Sequence variants of a nanobody designed against ribosomal protein bS16

The target is small ribosomal subunit protein bS16 from Acidobacterium capsulatum.

Target sequence: MVMIRLARMGARKQPYYRIVVIEKRSARNGRSLEVVGTYNPRTNPASVELKRDRIDYWTGKGAQMSDRVAKLVQQNPAPAAA

Starting nanobody (VHH), numbered sequentially: QWQLVESGGGLVQAGGSLRLSCTASGFTDPIRYMGWYRQTAGNEREWVAFIPSSGTIDYADSVKGRFTISRDNAKNTVYLQMNSLKPEDTAVYYCATMTLSDYKMRRYWGQGTPVTVSS

Here is the predicted structure of the unmutated complex.
């Protein structure tokens, strides 16, 4: 099963995250299939970068988003087309 | 109570065409995208195509150039135009939709519409 979740990269009091696509059975090795975004909660406002086409690709193929990723996606909608 | 209603399946000769449709109704949460999967006996469902509310339409490699997904937002209906059909396309085709609400992703499935492509 493929999942999209946060991967913590920062120090204990300085959280920083990558948003990663991972195969659940191989997730124990920490190996990601693709990085589809970043989340820095320490900035004001929080910095969220989403590769929306890649997230849509994986979810369209059946990947599940963790609740934390789902929250970031819902709170950070795509900009209106220019 | 939600419904996903598929139609348009049937028997067709190789090289022929079919158009599937799927109408969504009764959803209280916003639908983020709709798509099509297919399943052959003894196998897991295989993704075919999806159309998101924003972003890029995409297709499985096995159907690129032959299938076209489109949407009528006024009717909450998605279509799958299947051209140049091959016996390998024989499957039960499922409409799927995804909602994202209360910070949770939920996926919903139709009952399936069978497609048989004879050689």
């Amino acid at each position: 099963m493929v999942m999209i979740r946060l991967a913590r990269m920062g120090a204990r009091k300085q959280p920083y995250y990558r948003i990663v696509v991972i195969e659940k059975r191989s997730a124990r090795n920490g190996r990601s299939l693709e990085v589809v975004g970043t989340y820095n909660p320490r900035t004001n406002p929080a910095s969220v970068e989403l590769k929306r086409d890649r997230i849509d690709y994986w979810t369209g193929k059946g990947a599940q988003m963790s609740d934390r990723v789902a929250k970031l996606v819902q709170q950070n909608p795509a900009p209106a087309a220019a | 109570q939600w419904q996903l209603v598929e139609s348009g399946g049937g028997l067709v000769q190789a090289g022929g065409s079919l158009r599937l449709s799927c109408t969504a109704s009764g959803f209280t949460d916003p639908i983020r995208y709709m798509g099509w999967y297919r399943q052959t006996a003894g196998n897991e469902r295989e993704w075919v195509a999806f159309i998101p509310s924003s972003g890029t339409i995409d297709y499985a490699d096995s159907v690129k150039g032959r299938f076209t997904i489109s949407r009528d937002n006024a009717k909450n209906t998605v279509y799958l135009q299947m051209n140049s059909l091959k016996p390998e396309d024989t499957a039960v085709y499922y409409c799927a939709t995804m909602t994202l609400s209360d910070y949770k992703m939920r996926r919903y499935w139709g009952q399936g519409t069978p497609v048989t492509v004879s050689s």

All structures and binding effects described here are predicted by computation, not measured.

The starting nanobody is the first template, and candidate 1 gives it p.Tyr33Phe, p.Gly55Asp and p.Thr56Ile. Tyr33, in CDR1, rests on target Thr59 and Gly60 and hydrogen-bonds to the Thr59 backbone; in CDR2, Gly55 grazes target Asp56 and Thr56 grazes target Asp53. The ranking is essentially unchanged, and the template stays. Phe33 keeps the packing without the hydrogen bond, while new CDR2 contacts, including Ile56 against target Asp53, may offset the losses.

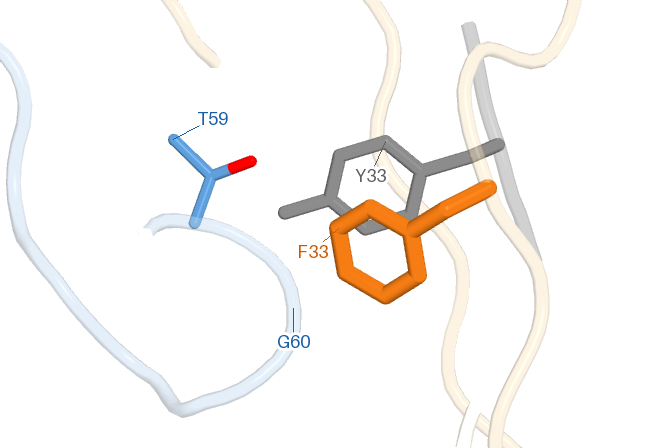
The p.Tyr33Phe swap, with the old side chain gray, the new one orange, and target Thr59 and Gly60 blue. These views use one predicted model apiece and draw its polar contacts as dashes; a bond that most other predictions lack is treated as absent in the text.

Candidate 2 combines p.Thr56Arg with p.Ser101Gln and p.Tyr103Glu in CDR3. Thr56 and Ser101 are peripheral, whereas Tyr103 lies against target Lys71, Gln74 and Gln75, hydrogen-bonding to both glutamines. It ranks far lower, with no reliable binding pose. Loss of the aromatic ring is a plausible cause, though not an isolated one.

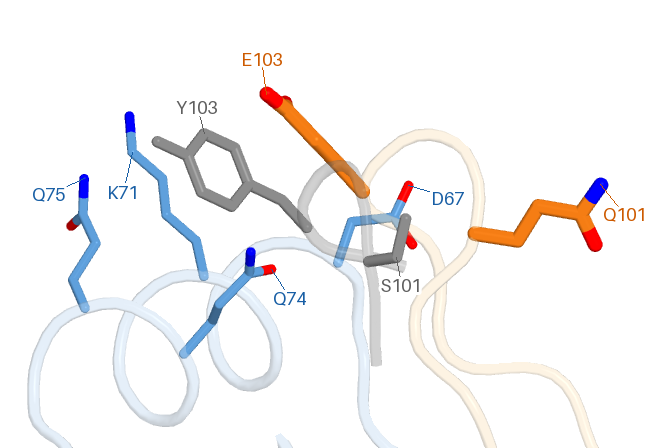
Swaps p.Tyr103Glu and p.Ser101Gln, overlaid on the template's pose near target Lys71, Gln74 and Gln75.

In candidate 3, p.Met105Ser alone replaces a CDR3 side chain nestled against target Thr59, Gln64 and Met65. This is predicted to impair binding severely. No dependable complex emerges; serine is probably too short to span this patch.

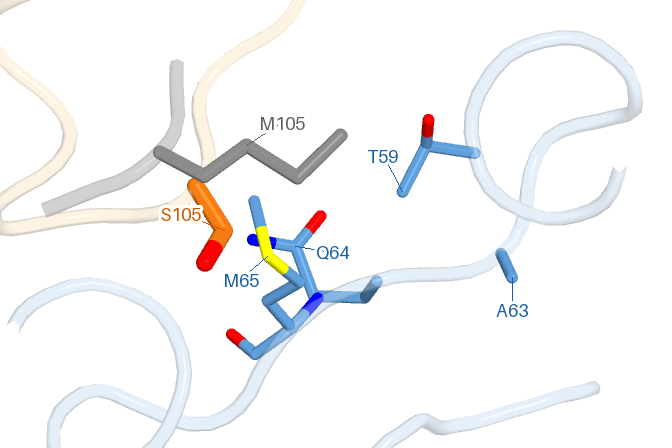
Swap p.Met105Ser, overlaid on the template's pose beside target Thr59, Gln64 and Met65.

Candidate 4 carries p.Leu100Ile, p.Asp102Gly and p.Arg107Lys, all in CDR3. Leu100 contacts target Met65, Ala70, Val73 and Gln74, Asp102 skims that glutamine, and Arg107 hydrogen-bonds to the target backbone at Thr59 and Ala63. The modelled interaction gets much weaker. Its geometry is too uncertain to implicate any one swap.

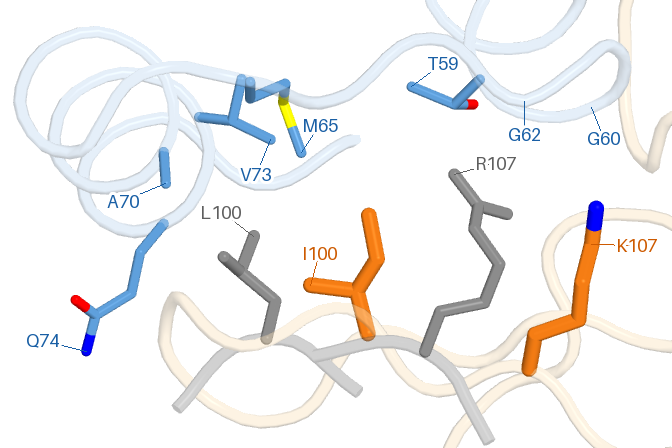
Swaps p.Leu100Ile and p.Arg107Lys, with target Thr59, Met65, Ala70 and Val73.

Candidate 5 joins p.Tyr33Phe, beside target Thr59, with p.Leu100His on the largely nonpolar patch around target Val73 and p.Ser101Tyr at its edge. It ranks far below the template and cannot be placed with confidence. Polar histidine may suit that patch poorly.

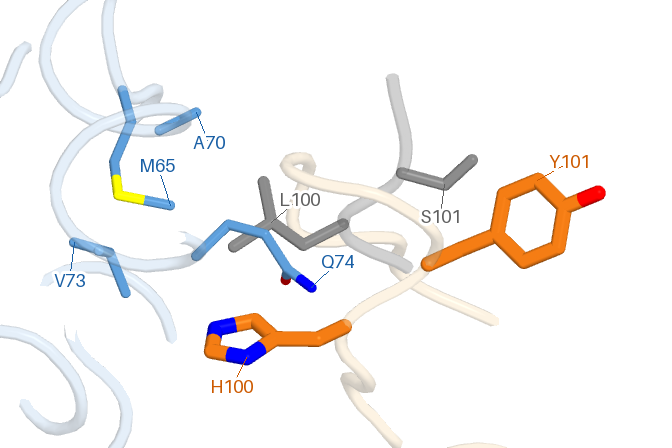
Swaps p.Leu100His and p.Ser101Tyr, with target Met65, Ala70, Val73 and Gln74.

In candidate 6, p.Tyr33Gly removes the ring that covers target Thr59 and Gly60. The swap is predicted to improve binding greatly, and this becomes the template. Gly33 makes no lasting contact, but binder Ser54 and Asp58 gain hydrogen bonds to target Asp56 and Tyr57, respectively. Removing the tyrosine may let CDR2 settle differently against the target helix.

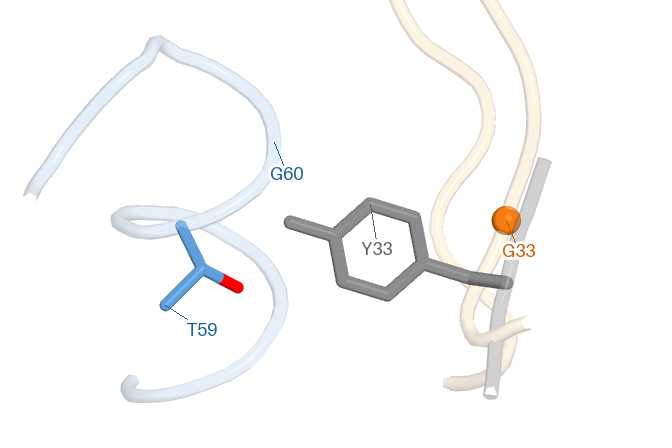
Swap p.Tyr33Gly beside target Thr59 and Gly60.

Candidate 7 introduces p.Asp58Thr, p.Leu100Tyr and p.Ser101His. Asp58 hydrogen-bonds to target Tyr57, Leu100 meets target Ala70, Val73 and Gln74, and Ser101 remains marginal. The modelled interaction weakens. Tyr100 still covers its patch, but Thr58 lacks the hydrogen bond, and binder Ser54, Asp102 and Tyr103 also lose polar contacts, which may explain the decline.

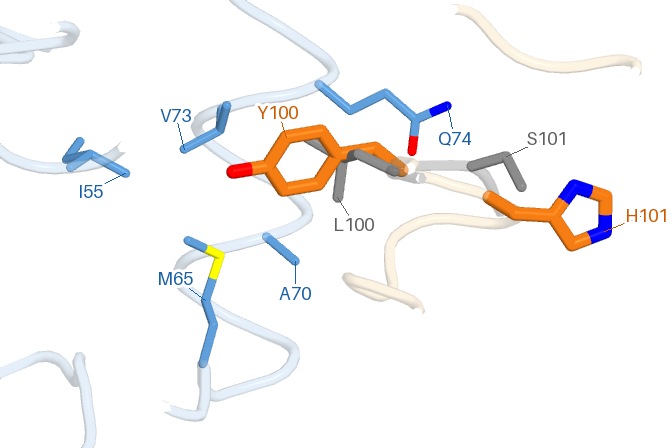
Swaps p.Leu100Tyr and p.Ser101His, with target Met65, Ala70, Val73 and Gln74.

Candidate 8 has only p.Pro52Leu, at a CDR2 proline touching target Asp56. It ranks lower. Leu52 additionally reaches target Tyr57, but binder Ser54 loses its hydrogen bond and Leu100 parts from target Ala70. In these surroundings, leucine seems to add contact at the expense of fit elsewhere.

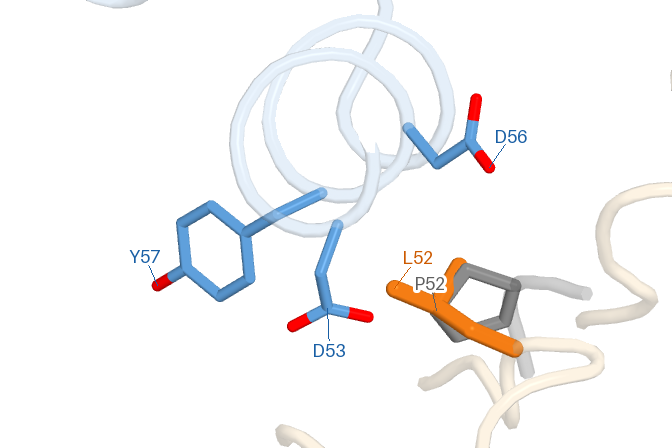
Swap p.Pro52Leu near target Asp53, Asp56 and Tyr57.

Candidate 9 groups p.Pro52Ala, p.Ser101Tyr and p.Met105Gln. Pro52 adjoins target Asp56, Ser101 brushes target Gln74, and Met105 leans on target Thr59 and Met65. Together they are predicted to impair binding. Gln105 adds hydrogen bonds to the target backbone at Ala63 and Met65, while binder Tyr37 and Asp102 lose bonds to target Gly60 and Gln74. These mixed changes do not identify the responsible swap.

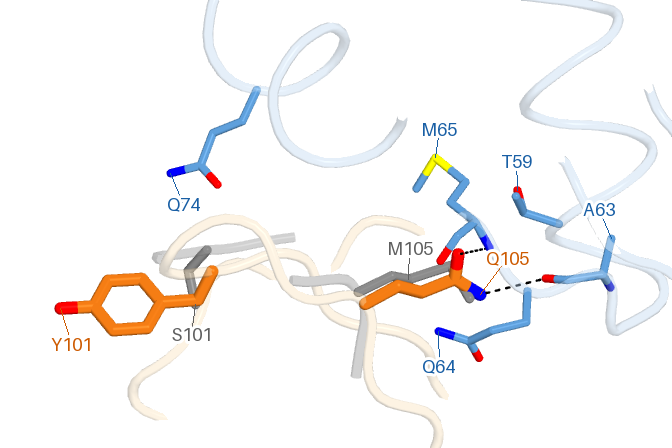
Swaps p.Met105Gln and p.Ser101Tyr, with target Ala63, Gln64, Met65 and Gln74.

In candidate 10, p.Ser54Ala, p.Asp58Arg and p.Tyr103His replace side chains that hydrogen-bond to target Asp56, Tyr57 and Gln75, respectively. The ranking falls steeply, and no trustworthy pose is found. Disturbing CDR2 and CDR3 contacts together may leave too little anchorage.

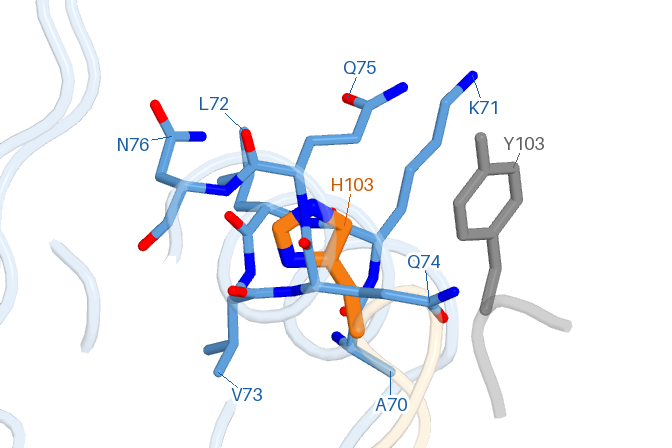
Swap p.Tyr103His, overlaid on the template's pose near target Lys71, Gln74 and Gln75.

Candidate 11 makes the single swap p.Tyr103Trp, where tyrosine lies along target Lys71, Gln74 and Gln75. The modelled interaction becomes far weaker. Trp103 retains the first two partners but neither touches nor hydrogen-bonds to Gln75. Aromatic character alone thus appears insufficient, and tyrosine's shape or hydroxyl probably matters.

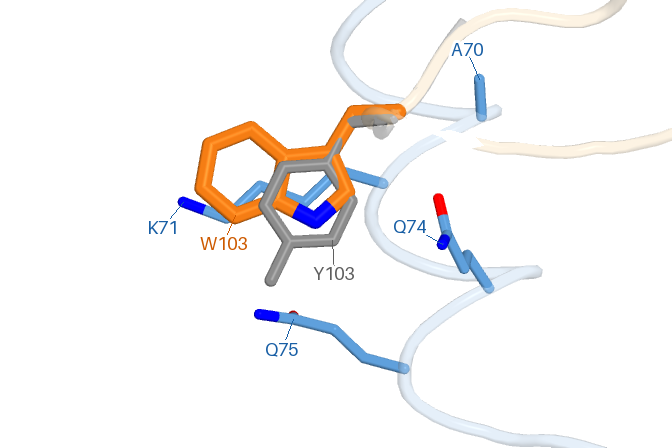
Swap p.Tyr103Trp against target Lys71, Gln74 and Gln75.

Candidate 12 comprises p.Thr56Ser, p.Leu100Ile and p.Met105Gln. Thr56 only skirts target Tyr57, Leu100 sits on target Ala70, Val73 and Gln74, and Met105 on target Thr59 and Met65. It ranks higher and becomes the template. Ile100 also reaches target Met65 and bonds through its backbone to target Gln74; Gln105 hydrogen-bonds to target Gln64 and the backbone of Ala63 and Met65. Binder Asp58 gains a salt bridge to target Lys61. These gains plausibly outweigh hydrogen bonds lost by binder Asp102 and Tyr103, although Ile100 and Gln105 each also occur in lower-ranked combinations.

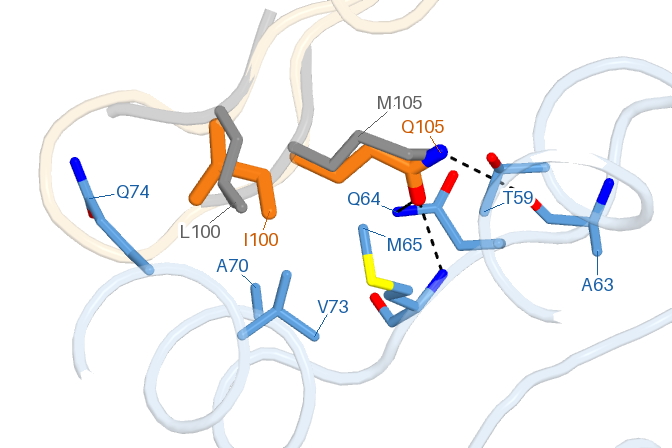
Swaps p.Met105Gln and p.Leu100Ile, with target Ala63, Gln64, Met65, Val73 and Gln74.

Candidate 13 applies p.Pro52Tyr, p.Tyr103Gly and p.Gln105Met. Pro52 now touches target Asp56 and Tyr57, Tyr103 lines the helix around target Gln74, and Gln105 bonds to the target loop. Predicted binding is badly impaired, and the pose is unresolved. Removing the Tyr103 ring is a likely contributor, given that position's sensitivity.

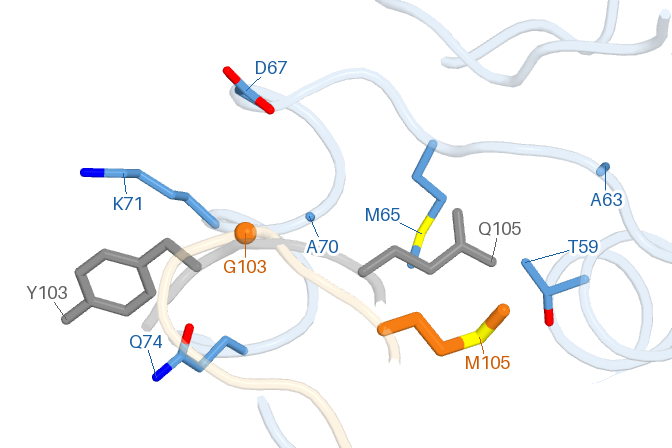
Swaps p.Tyr103Gly and p.Gln105Met, with target Ala63, Met65, Lys71 and Gln74.

Candidate 14 contains p.Pro52Ala, p.Ser54Asp and p.Met98Asp. Pro52 and Ser54 together cover target Asp53, Asp56 and Tyr57, while Met98, in CDR3, rests on target Thr59. It ranks much lower. All three new residues make only glancing contact, and binder Arg107 loses hydrogen bonds to the target loop. Repulsion between Asp54 and the target aspartates may compound the lost packing.

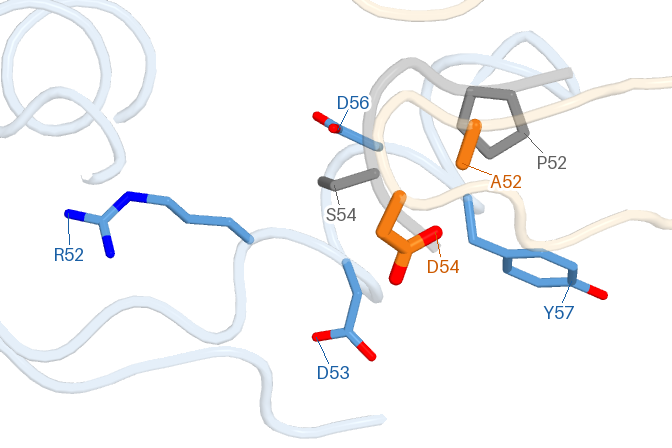
Swaps p.Ser54Asp and p.Pro52Ala near target Asp53, Asp56 and Tyr57.

Candidate 15 applies p.Pro52Leu alone to the current template, where the proline meets target Asp56 and Tyr57. The modelled interaction weakens sharply. Without a credible pose, contacts cannot explain why.

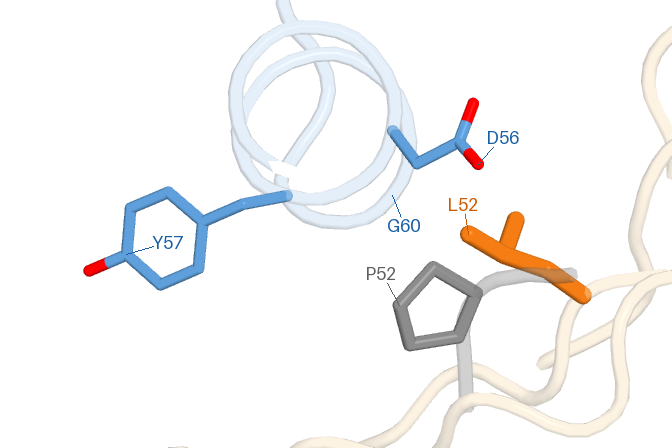
Swap p.Pro52Leu beside target Asp56, Tyr57 and Gly60.

Candidate 16 combines p.Gly33Trp, p.Pro52Leu and p.Arg107Ser. Gly33 has no stable partner, Pro52 touches target Asp56 and Tyr57, and Arg107 bonds to the target backbone at Thr59, Gly62 and Ala63. The set is predicted to improve binding and becomes the template. Trp33 covers target Asp56, Thr59 and Gly60 and hydrogen-bonds to Thr59, Leu52 spans target Asp53, Asp56 and Tyr57, and Ser107 is disengaged. Because leucine alone ranks lower, its fit probably depends on one or both accompanying swaps, perhaps through a packing surface shared with Trp33.

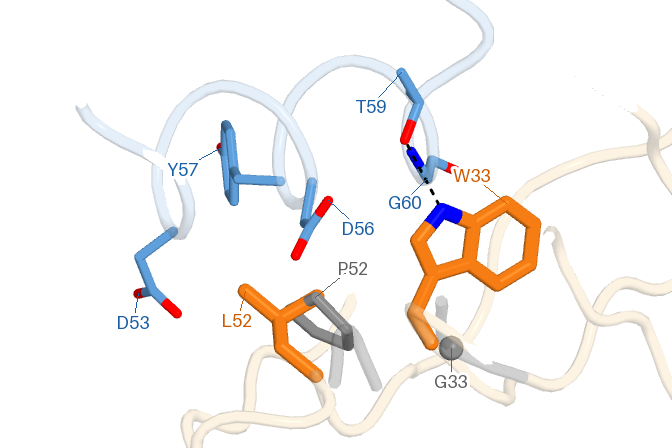
Swaps p.Pro52Leu and p.Gly33Trp, with target Asp53, Asp56, Tyr57, Thr59 and Gly60.

Candidate 17 carries p.Phe50Tyr, p.Asp102Glu and p.Tyr103Arg. Phe50, in CDR2, contacts target Tyr57, Gly60 and Lys61; Asp102 grazes target Gln74; Tyr103 lies along target Lys71, Gln74 and Gln75. The candidate ranks far lower. Tyr50 no longer meets target Lys61, and Arg103 gives up packing against both glutamines while bringing positive charge near target Lys71, a probable source of repulsion.

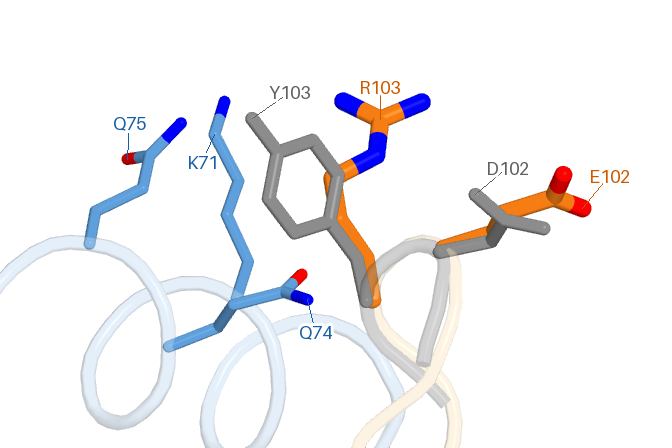
Swaps p.Tyr103Arg and p.Asp102Glu near target Lys71, Gln74 and Gln75.

The best design overall is candidate 16, which ranks far above the start and has a confidently predicted interface. Relative to the start, it carries p.Tyr33Trp, p.Pro52Leu, p.Thr56Ser, p.Leu100Ile, p.Met105Gln and p.Arg107Ser.

Final sequence: QWQLVESGGGLVQAGGSLRLSCTASGFTDPIRWMGWYRQTAGNEREWVAFILSSGSIDYADSVKGRFTISRDNAKNTVYLQMNSLKPEDTAVYYCATMTISDYKQRSYWGQGTPVTVSS

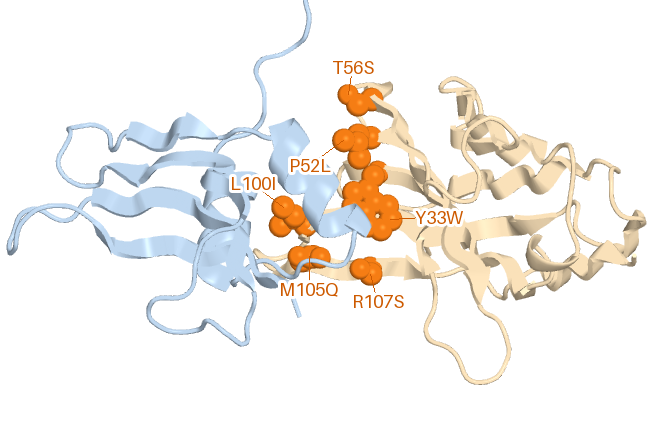
The final complex, with the target pale blue, the binder pale orange, and side chains differing from the start as orange spheres.

The predictions favor a binder that covers two target helices and the loop between them. In CDR3, they favor tyrosine at 103 along target Lys71, Gln74 and Gln75, an aliphatic residue at 100 against target Ala70 and Val73, and a long side chain at 105, where glutamine can hydrogen-bond to the loop backbone. Binder Lys104 pairs with target Asp67, and framework Tyr37 and Trp47 meet target Gly60 and Lys61, although these three positions are never varied.

Along the helix from target Asp53 to Lys61, the favored arrangement is packing by binder Trp33, Phe50 and Leu52, with serines at 54 and 56 and Arg32 engaging the target aspartates. Trp33 and Leu52 are supported only as a set with Ser107; with glycine at 33 and arginine at 107, proline is preferred at 52. The predictions argue against replacing Tyr103 or shortening residue 105 to serine and, less certainly, against placing like charges beside target Asp53, Asp56 or Lys71.